Client: My target is an oxidoreductase: MSRPSLYEFAGGDAAFLALAQAHHARCLADPELNHPFSHEDQHPQHVERLASYWAEVLGGPAMFSTTCGDESHVLTLHCGNGEMGDLPERFYDCFVAALDDASLPDDPAFRAAMQAYMRWAVDNVMAYSAIGTVVPDGLPTPRWDWDGLKT

The starting design is a 65-residue minibinder: QKLNMSAAAAARQYMVANLEYLAARRNVDEDDEDAEERYRRIDREYRETMRLLNEAYDEAMRRLQ

The two are predicted to dock like this:
Amino acid sequence: MSRPSLYEFAGGDAAFLALAQAHHARCLADPELNHPFSHEDQHPQHVERLASYWAEVLGGPAMFSTTCGDESHVLTLHCGNGEMGDLPERFYDCFVAALDDASLPDDPAFRAAMQAYMRWAVDNVMAYSAIGTVVPDGLPTPRWDWDGLKT
Amino acid sequence: QKLNMSAAAAARQYMVANLEYLAARRNVDEDDEDAEERYRRIDREYRETMRLLNEAYDEAMRRLQ
């Protein structure tokens, strides 16, 4: 019997929305991560959009993967803004805590897969944020399953 | 300026943009005479990035309809 996707096992769209909301709340509660920028500039749907992205990466509906984009263009706009220090690790820790806050399944294999994804995602952000890094055009949406990054 | 990217690319970029914004503000030396102007520049650049990402996401979603 085949295993459900991480998306299905987690509880689908509702679970990922709850996860993204919990993660956002954790980030706001961390003095090093909170978003002190103008509240009028924070897009009200950015949490929902992140939830949808995580859902697709982890086996949800492929509504984002049907178009190629200039993902590299946006990354190039932000390269070289300085060292991130411990900010990526804090972001990762908020994600791990949010798994509990949002009551996602506590199955050890599920938790390991989710944590491995976020660790990889955070490391990728660090790789493209280095000063002088040339970011490749047209990066595909990553896909993760129980065994890690799908090829 | 208008970005032509997928909804997935735009959604991923919210995470990147937020972390870069936080790093940029953390790295401002508050004792510098121009620290307030540096914060304003960082905030202005963040707002423009969010505008571009939101427009790209909305356009990509319209193409899927």
């Amino acid at each position: 019997m085949s295993r459900p996707s991480l998306y299905e096992f987690a509880g689908g769209d509702a679970a990922f929305l709850a996860l993204a909301q919990a993660h956002h709340a954790r980030c706001l509660a961390d003095p090093e991560l909170n978003h002190p920028f103008s509240h009028e500039d924070q897009h009200p749907q950015h949490v929902e959009r992140l939830a949808s992205y995580w859902a697709e990466v982890l086996g949800g509906p492929a509504m984002f993967s049907t178009t190629c984009g200039d993902e590299s263009h946006v990354l190039t706009l932000h390269c070289g803004n300085g060292e991130m220090g411990d900010l990526p690790e804090r972001f990762y820790d908020c994600f791990v805590a949010a798994l509990d806050d949002a009551s996602l399944p506590d199955d050890p294999a599920f938790r390991a897969a989710m944590q491995a994804y976020m660790r990889w995602a955070v490391d990728n952000v660090m790789a493209y944020s280095a000063i002088g890094t040339v970011v490749p055009d047209g990066l595909p949406t990553p896909r993760w399953d129980w065994d890690g990054l799908k090829t | 300026q208008k970005l032509n990217m997928s909804a997935a690319a735009a959604a991923r970029q919210y995470m990147v943009a937020n972390l870069e914004y936080l790093a940029a503000r953390r790295n401002v030396d508050e004792d510098d005479e121009d620290a307030e102007e540096r914060y304003r520049r960082i905030d202005r650049e963040y707002r423009e990035t969010m505008r571009l990402l939101n427009e790209a996401y909305d356009e990509a979603m319209r193409r899927l309809q």

How does it sit?

Consultant: All structures and binding outcomes here are computed, not measured. The binder's first helix lays Met15 against target Phe91, and Leu19 against target Met84, Leu87 and Phe91, while Arg26 forms salt bridges with target Glu32 and Asp86. From the second helix, Asp58 pairs with target Arg49. Each step is compared with the template, the best design so far.

Client: What do p.Gln13Met and p.Asn54Asp do?

Consultant: Predicted affinity is about unchanged, so the template stays. On the first helix, Met13 adds target Val74 to the Leu75 contact glutamine makes. On the second, Asp54 turns a hydrogen bond with target Arg49 into a salt bridge and trades packing on His43 for a hydrogen bond to His46, without net benefit.

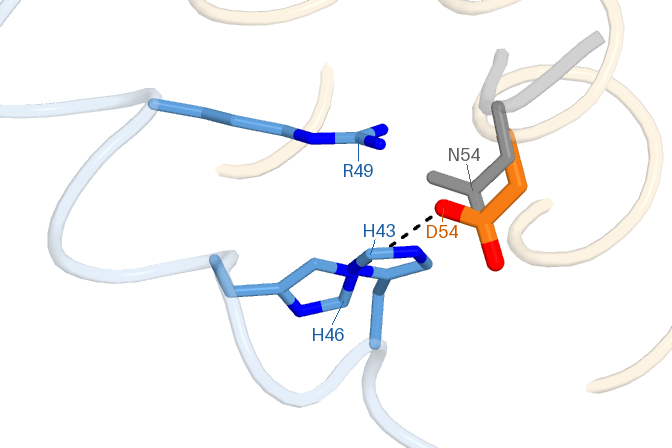
The p.Asn54Asp edit beside target His43, His46 and Arg49, with the old side chain gray, the new one orange and target residues blue. Here and below, any dashes link polar atoms that lie close in one sampled model; the description keeps to bonds found in a majority of the models.

Client: And p.Gln13Met with p.Ala7Pro?

Consultant: They come out level in the prediction, and neither is kept. Met13 reaches target Glu71 and Val74 as well as Leu75, while Pro7, at the start of the first helix, loses alanine's contact with target Phe64.

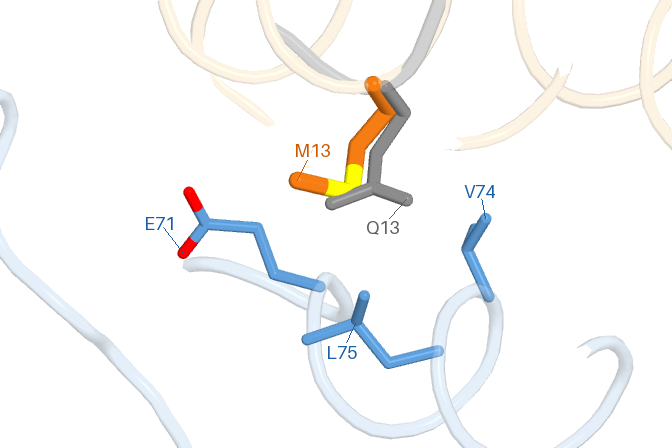
The p.Gln13Met edit with target Glu71, Val74 and Leu75.

Client: What about p.Leu22Ala and p.Arg47Glu?

Consultant: This pair comes out ahead in the prediction and becomes the template. On the first helix, Ala22 touches target Pro36 instead of Leu33 and Leu87. On the second, Glu47 gives up a salt bridge to target Asp41 and rests against His39, which binder Tyr21 now also reaches. The smaller residue may let the helix settle closer, but either edit could be responsible.

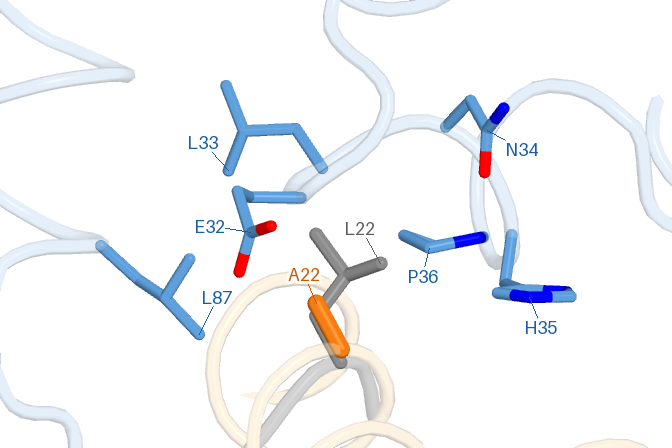
The p.Leu22Ala edit near target Leu33, Pro36 and Leu87.

Client: How do p.Leu19Trp and p.Tyr57Arg fare?

Consultant: Predicted affinity decreases sharply, and both are dropped. The variant cannot be placed reliably. In the template, Leu19 nestles among target Met84, Leu87, Pro88 and Phe91, and Tyr57 lies against target Arg49. Tryptophan may crowd that pocket, and the new arginine may repel the target's.

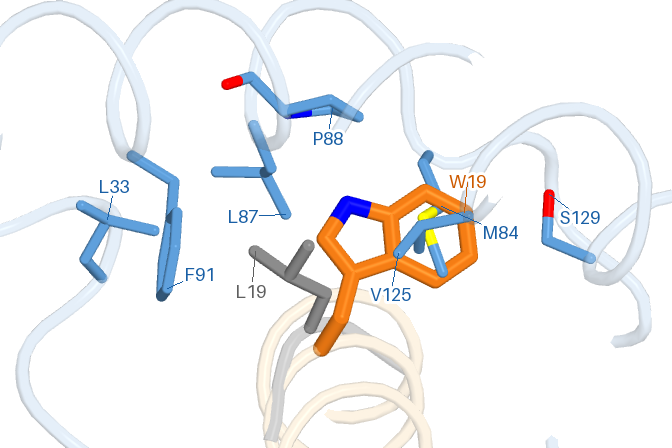
The p.Leu19Trp edit overlaid on the template's pose, with target Met84, Leu87, Pro88 and Phe91.

Client: Suppose the edits are p.Glu20Leu and p.Ala23Leu?

Consultant: That design is inferior by the score. Along the first helix, Leu20 meets target Leu77 where glutamate meets Met84, and Leu23 spreads from target Met84 to Glu83 and Leu87 too. The added packing does not explain the loss.

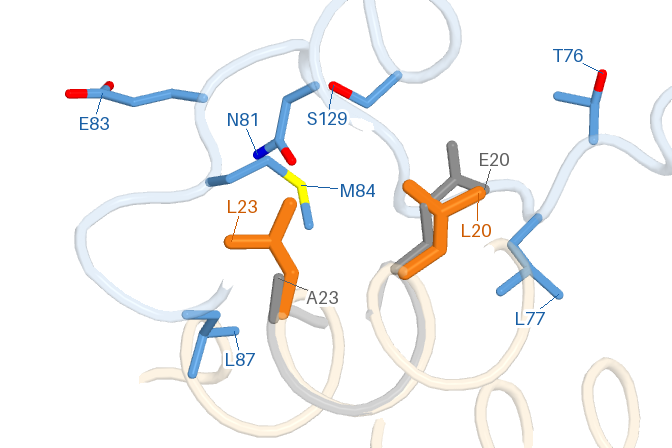
The p.Glu20Leu and p.Ala23Leu edits with target Leu77, Glu83, Met84 and Leu87.

Client: And p.Glu20Pro with p.Asp43Thr?

Consultant: They fall far behind in the prediction, with no dependable binding arrangement. In the template, Glu20 touches target Met84, while second-helix Asp43 has no lasting target contact. Proline lacks the backbone hydrogen a helix needs, making it the likelier culprit.

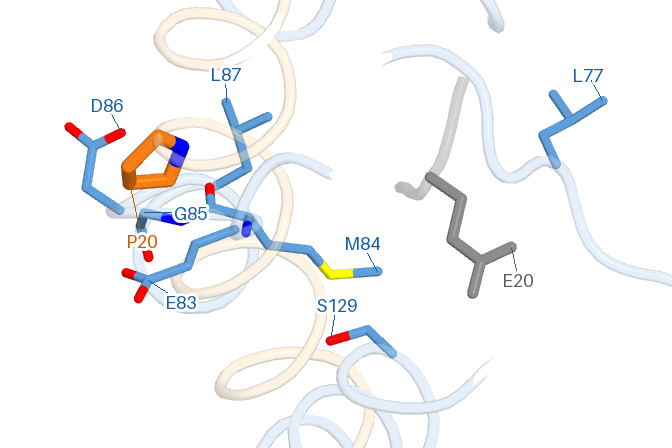
The p.Glu20Pro edit overlaid on the template's pose, near target Leu77, Met84 and Ser129.

Client: What does p.Arg26Trp do alone?

Consultant: It causes a large decrease in predicted affinity, and the binder's placement becomes uncertain. Arg26 bridges target Glu32 and Asp86 and hydrogen-bonds to the Met84 backbone. A bulky neutral ring cannot pair with those acids, which suggests this polar network is an anchor.

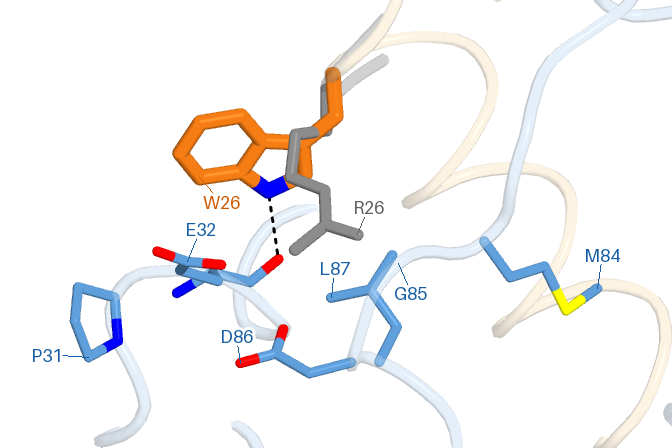
The p.Arg26Trp edit with target Glu32, Met84 and Asp86.

Client: How about p.Gln13Leu and p.Asn18Gln?

Consultant: By the score it is roughly a tie, so the template stands. Leu13 touches target Val135 instead of Val74. Midway along the first helix, the longer Gln18 keeps target Pro36, adds Phe37 and hydrogen-bonds to His46, yet the pair gains nothing overall.

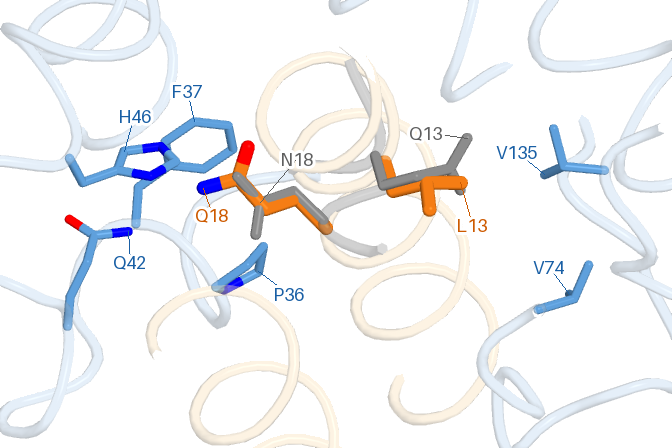
The p.Asn18Gln and p.Gln13Leu edits with target Pro36, Phe37, His46, Val74 and Val135.

Client: What follows from p.Asn4Tyr and p.Asp58Trp?

Consultant: The result is far inferior by the score, and no trustworthy complex emerges. Asn4, in the binder's opening loop, only grazes target Glu71, whereas Asp58 pairs with target Arg49. Losing that salt bridge is a plausible cause, though this step does not isolate it.

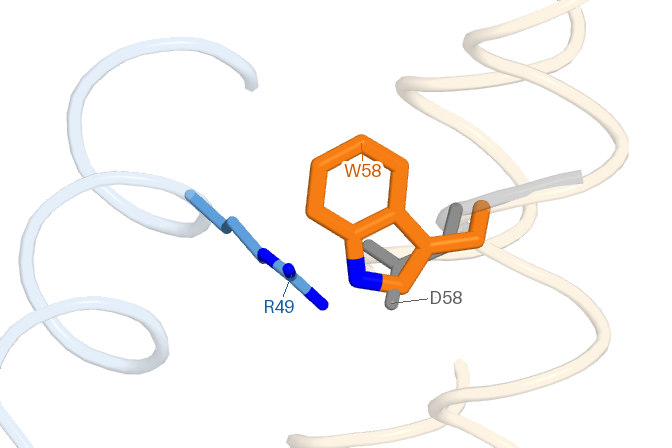
The p.Asp58Trp edit overlaid on the template's pose, beside target Arg49.

Client: And p.Ser6Gln?

Consultant: Predicted affinity decreases. This loop serine brushes target Phe64 and Thr66; glutamine lies against Gly69 instead, and the binder shifts. Its Arg12 and Met15 leave target Tyr53 and Leu50 and pick up Tyr128 and Val125. The longer side chain seems to displace the helix.

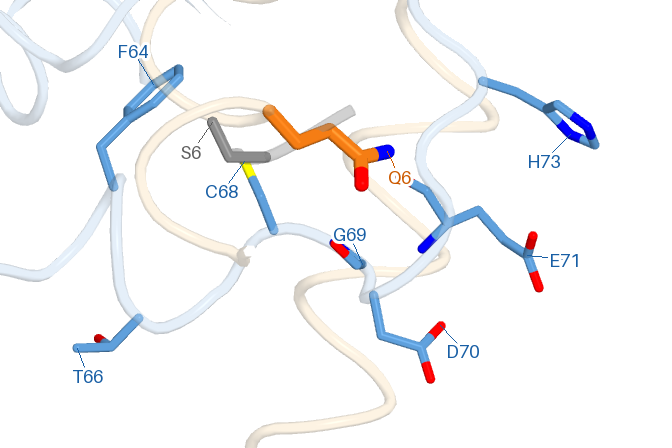
The p.Ser6Gln edit with target Phe64, Thr66 and Gly69.

Client: What about p.Glu45Arg and p.Glu47Asn on the second helix?

Consultant: They come out behind in the prediction. Arg45 exchanges packing on target Cys79 for a hydrogen bond to the Leu77 backbone, and Asn47 leaves target His39 to hydrogen-bond with Asp41. Such bonds compete with water and may not repay what is lost.

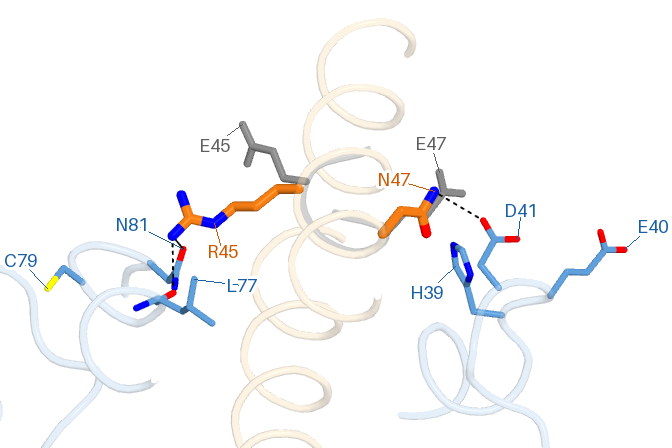
The p.Glu47Asn and p.Glu45Arg edits with target His39, Asp41, Leu77 and Cys79.

Client: How do p.Gln1Ile and p.Tyr46Leu compare?

Consultant: They are inferior to the template by the score. The binder's first residue loses target Leu75. On the second helix, Tyr46 touches target Pro36, His39 and Leu77 and hydrogen-bonds to the Pro36 backbone; leucine, with no ring or hydroxyl, keeps only the Pro36 packing. Binder Tyr21 also loses target His35 and His39.

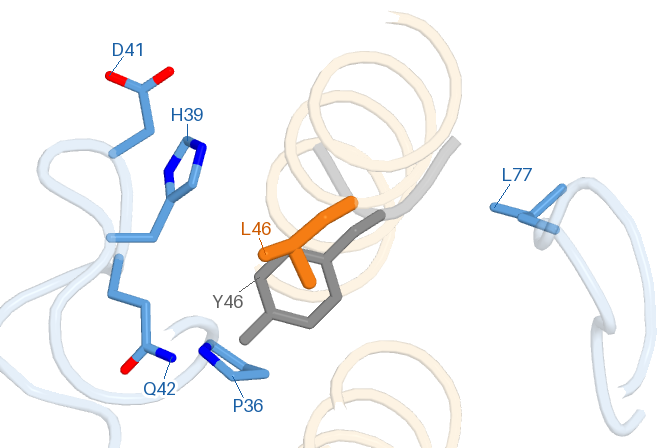
The p.Tyr46Leu edit with target Pro36, His39 and Leu77.

Client: And p.Tyr21Leu with p.Ala22Ile?

Consultant: Together they decrease predicted affinity. Leu21 retains target His35 and Pro36 but not His39. Ile22 adds target Leu33 and Leu87 to Pro36, yet binder Leu19 loses Leu87, and Arg26 loses its bond to the target Met84 backbone. Extra bulk may be disturbing its neighbors.

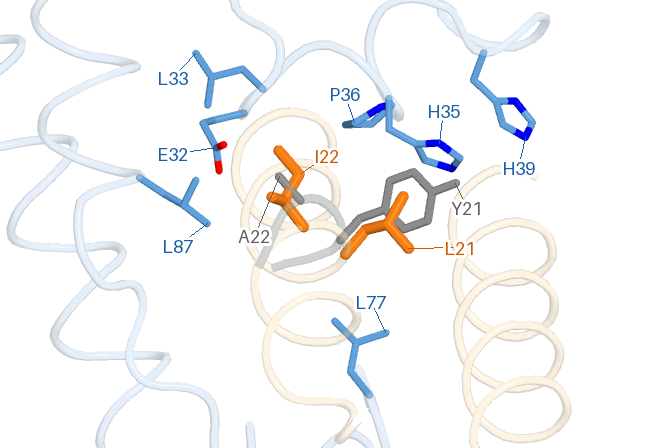
The p.Tyr21Leu and p.Ala22Ile edits with target Leu33, His35, Pro36, His39 and Leu87.

Client: What if p.Leu19Trp comes with p.Gln1Val?

Consultant: The variant lands behind in the prediction. Val1 loses target Leu75. Trp19 gains target Val122 and Val125 but gives up Leu87, while binder Arg12 leaves target Tyr53 and Tyr14 leaves target His46 and Arg49. The large ring may fit only by levering the helix away.

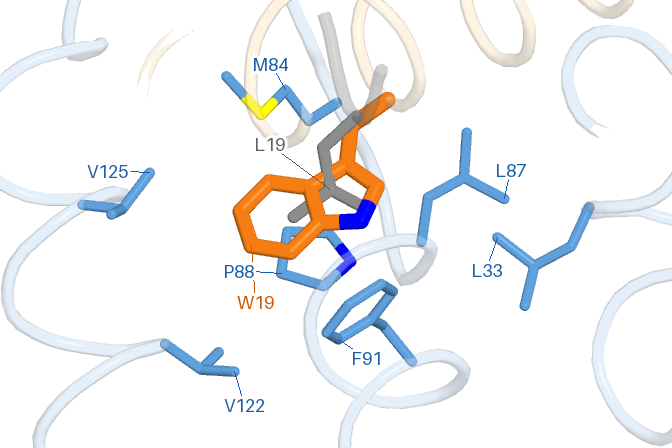
The p.Leu19Trp edit with target Leu87, Phe91, Val122 and Val125.

Client: What do p.Asn18Glu and p.Glu20Leu give?

Consultant: Predicted affinity increases, and both join the template. Glu18 keeps target Pro36 and adds Phe37 and a hydrogen bond to His46. Leu20 keeps target Met84 and adds Leu77 and Gly82, a largely nonpolar patch suited to leucine. Credit is uncertain: Gln18 makes the same contacts in a tied design, and Leu20 also appears in a losing one, alongside Leu23.

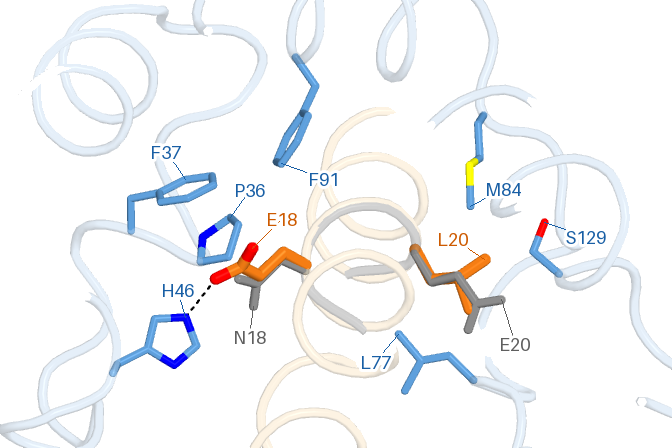
The p.Glu20Leu and p.Asn18Glu edits with target Pro36, Phe37, His46, Leu77 and Met84.

Client: And p.Gln13Met by itself?

Consultant: It is superior by the score and is carried forward. Glutamine touches target Val74; flexible, nonpolar methionine also reaches Glu71 and Tyr128. The binder's opening loop gains target Asp70 and His73, although Leu20 loses target Leu77. The earlier ties with this edit may reflect its partners or the different template.

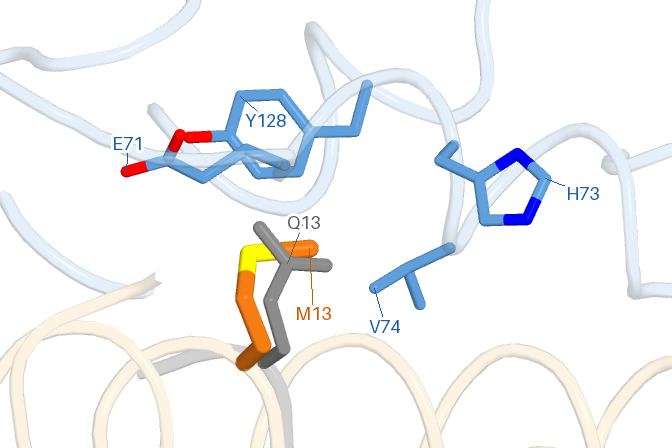
The p.Gln13Met edit with target Glu71, Val74 and Tyr128.

Client: How about p.Leu3Ala and p.Arg12Gly?

Consultant: They come out behind in the prediction and are not kept. Leu3 rests on target Asp70 and His73, whereas alanine just skims His73. Arg12 lies against target Tyr53, pairs with Glu71 and hydrogen-bonds to the Leu139 and Pro140 backbones. Glycine retains only a faint Tyr53 contact and may also loosen the first helix.

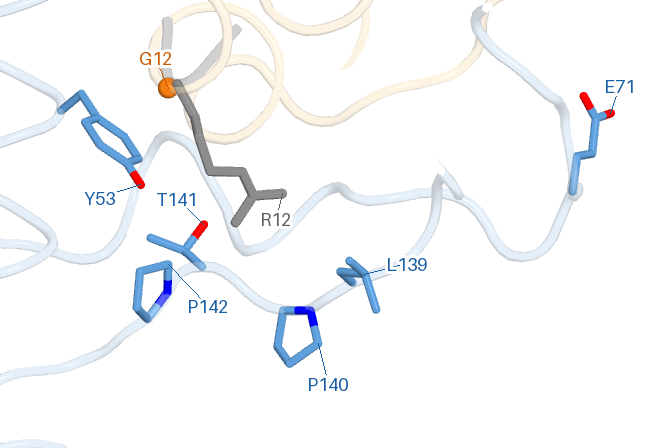
The p.Arg12Gly edit with target Tyr53, Glu71, Leu139 and Pro140.

Client: Which design is best overall?

Consultant: The one carrying p.Gln13Met, p.Asn18Glu, p.Glu20Leu, p.Leu22Ala and p.Arg47Glu. It comes out far ahead of the start in the prediction, with a confidently modelled interface: QKLNMSAAAAARMYMVAELLYAAARRNVDEDDEDAEERYRRIDREYEETMRLLNEAYDEAMRRLQ

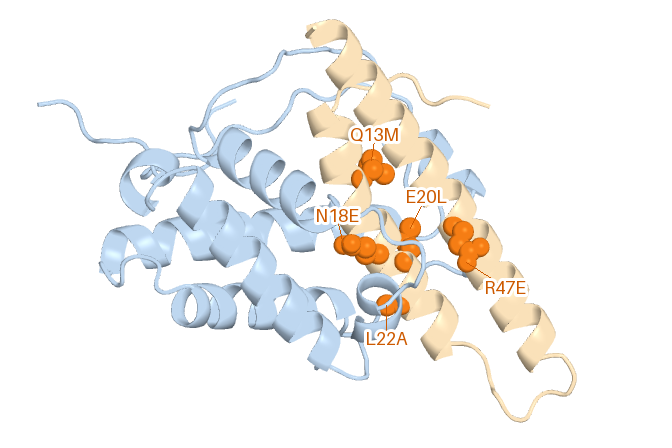
The final complex, with the target pale blue, the binder pale orange and side chains that differ from the start as orange spheres.

Client: So what does this target want from a binder?

Consultant: The predictions favor a first helix with medium-sized nonpolar side chains: Met15 and Leu19 against target Phe91, Leu20 against target Met84, and Met13 by target Val74 and Tyr128. Around these they favor matched polar groups: Arg26 for target Glu32 and Asp86, Arg12 for target Glu71, Glu18 for target His46, and Asp58 for target Arg49. Binder Tyr21, Tyr46 and Glu47 cover the target's Pro36 and His39 patch, and binder positions 6, 22 and 23 are best left small.

They disfavor tryptophan at binder positions 19, 26 and 58, proline at 20, glycine at 12, and leucine in place of those two tyrosines. Only positions 6, 13 and 26 are tested alone; the other preferences are inferred from paired edits and modelled contacts.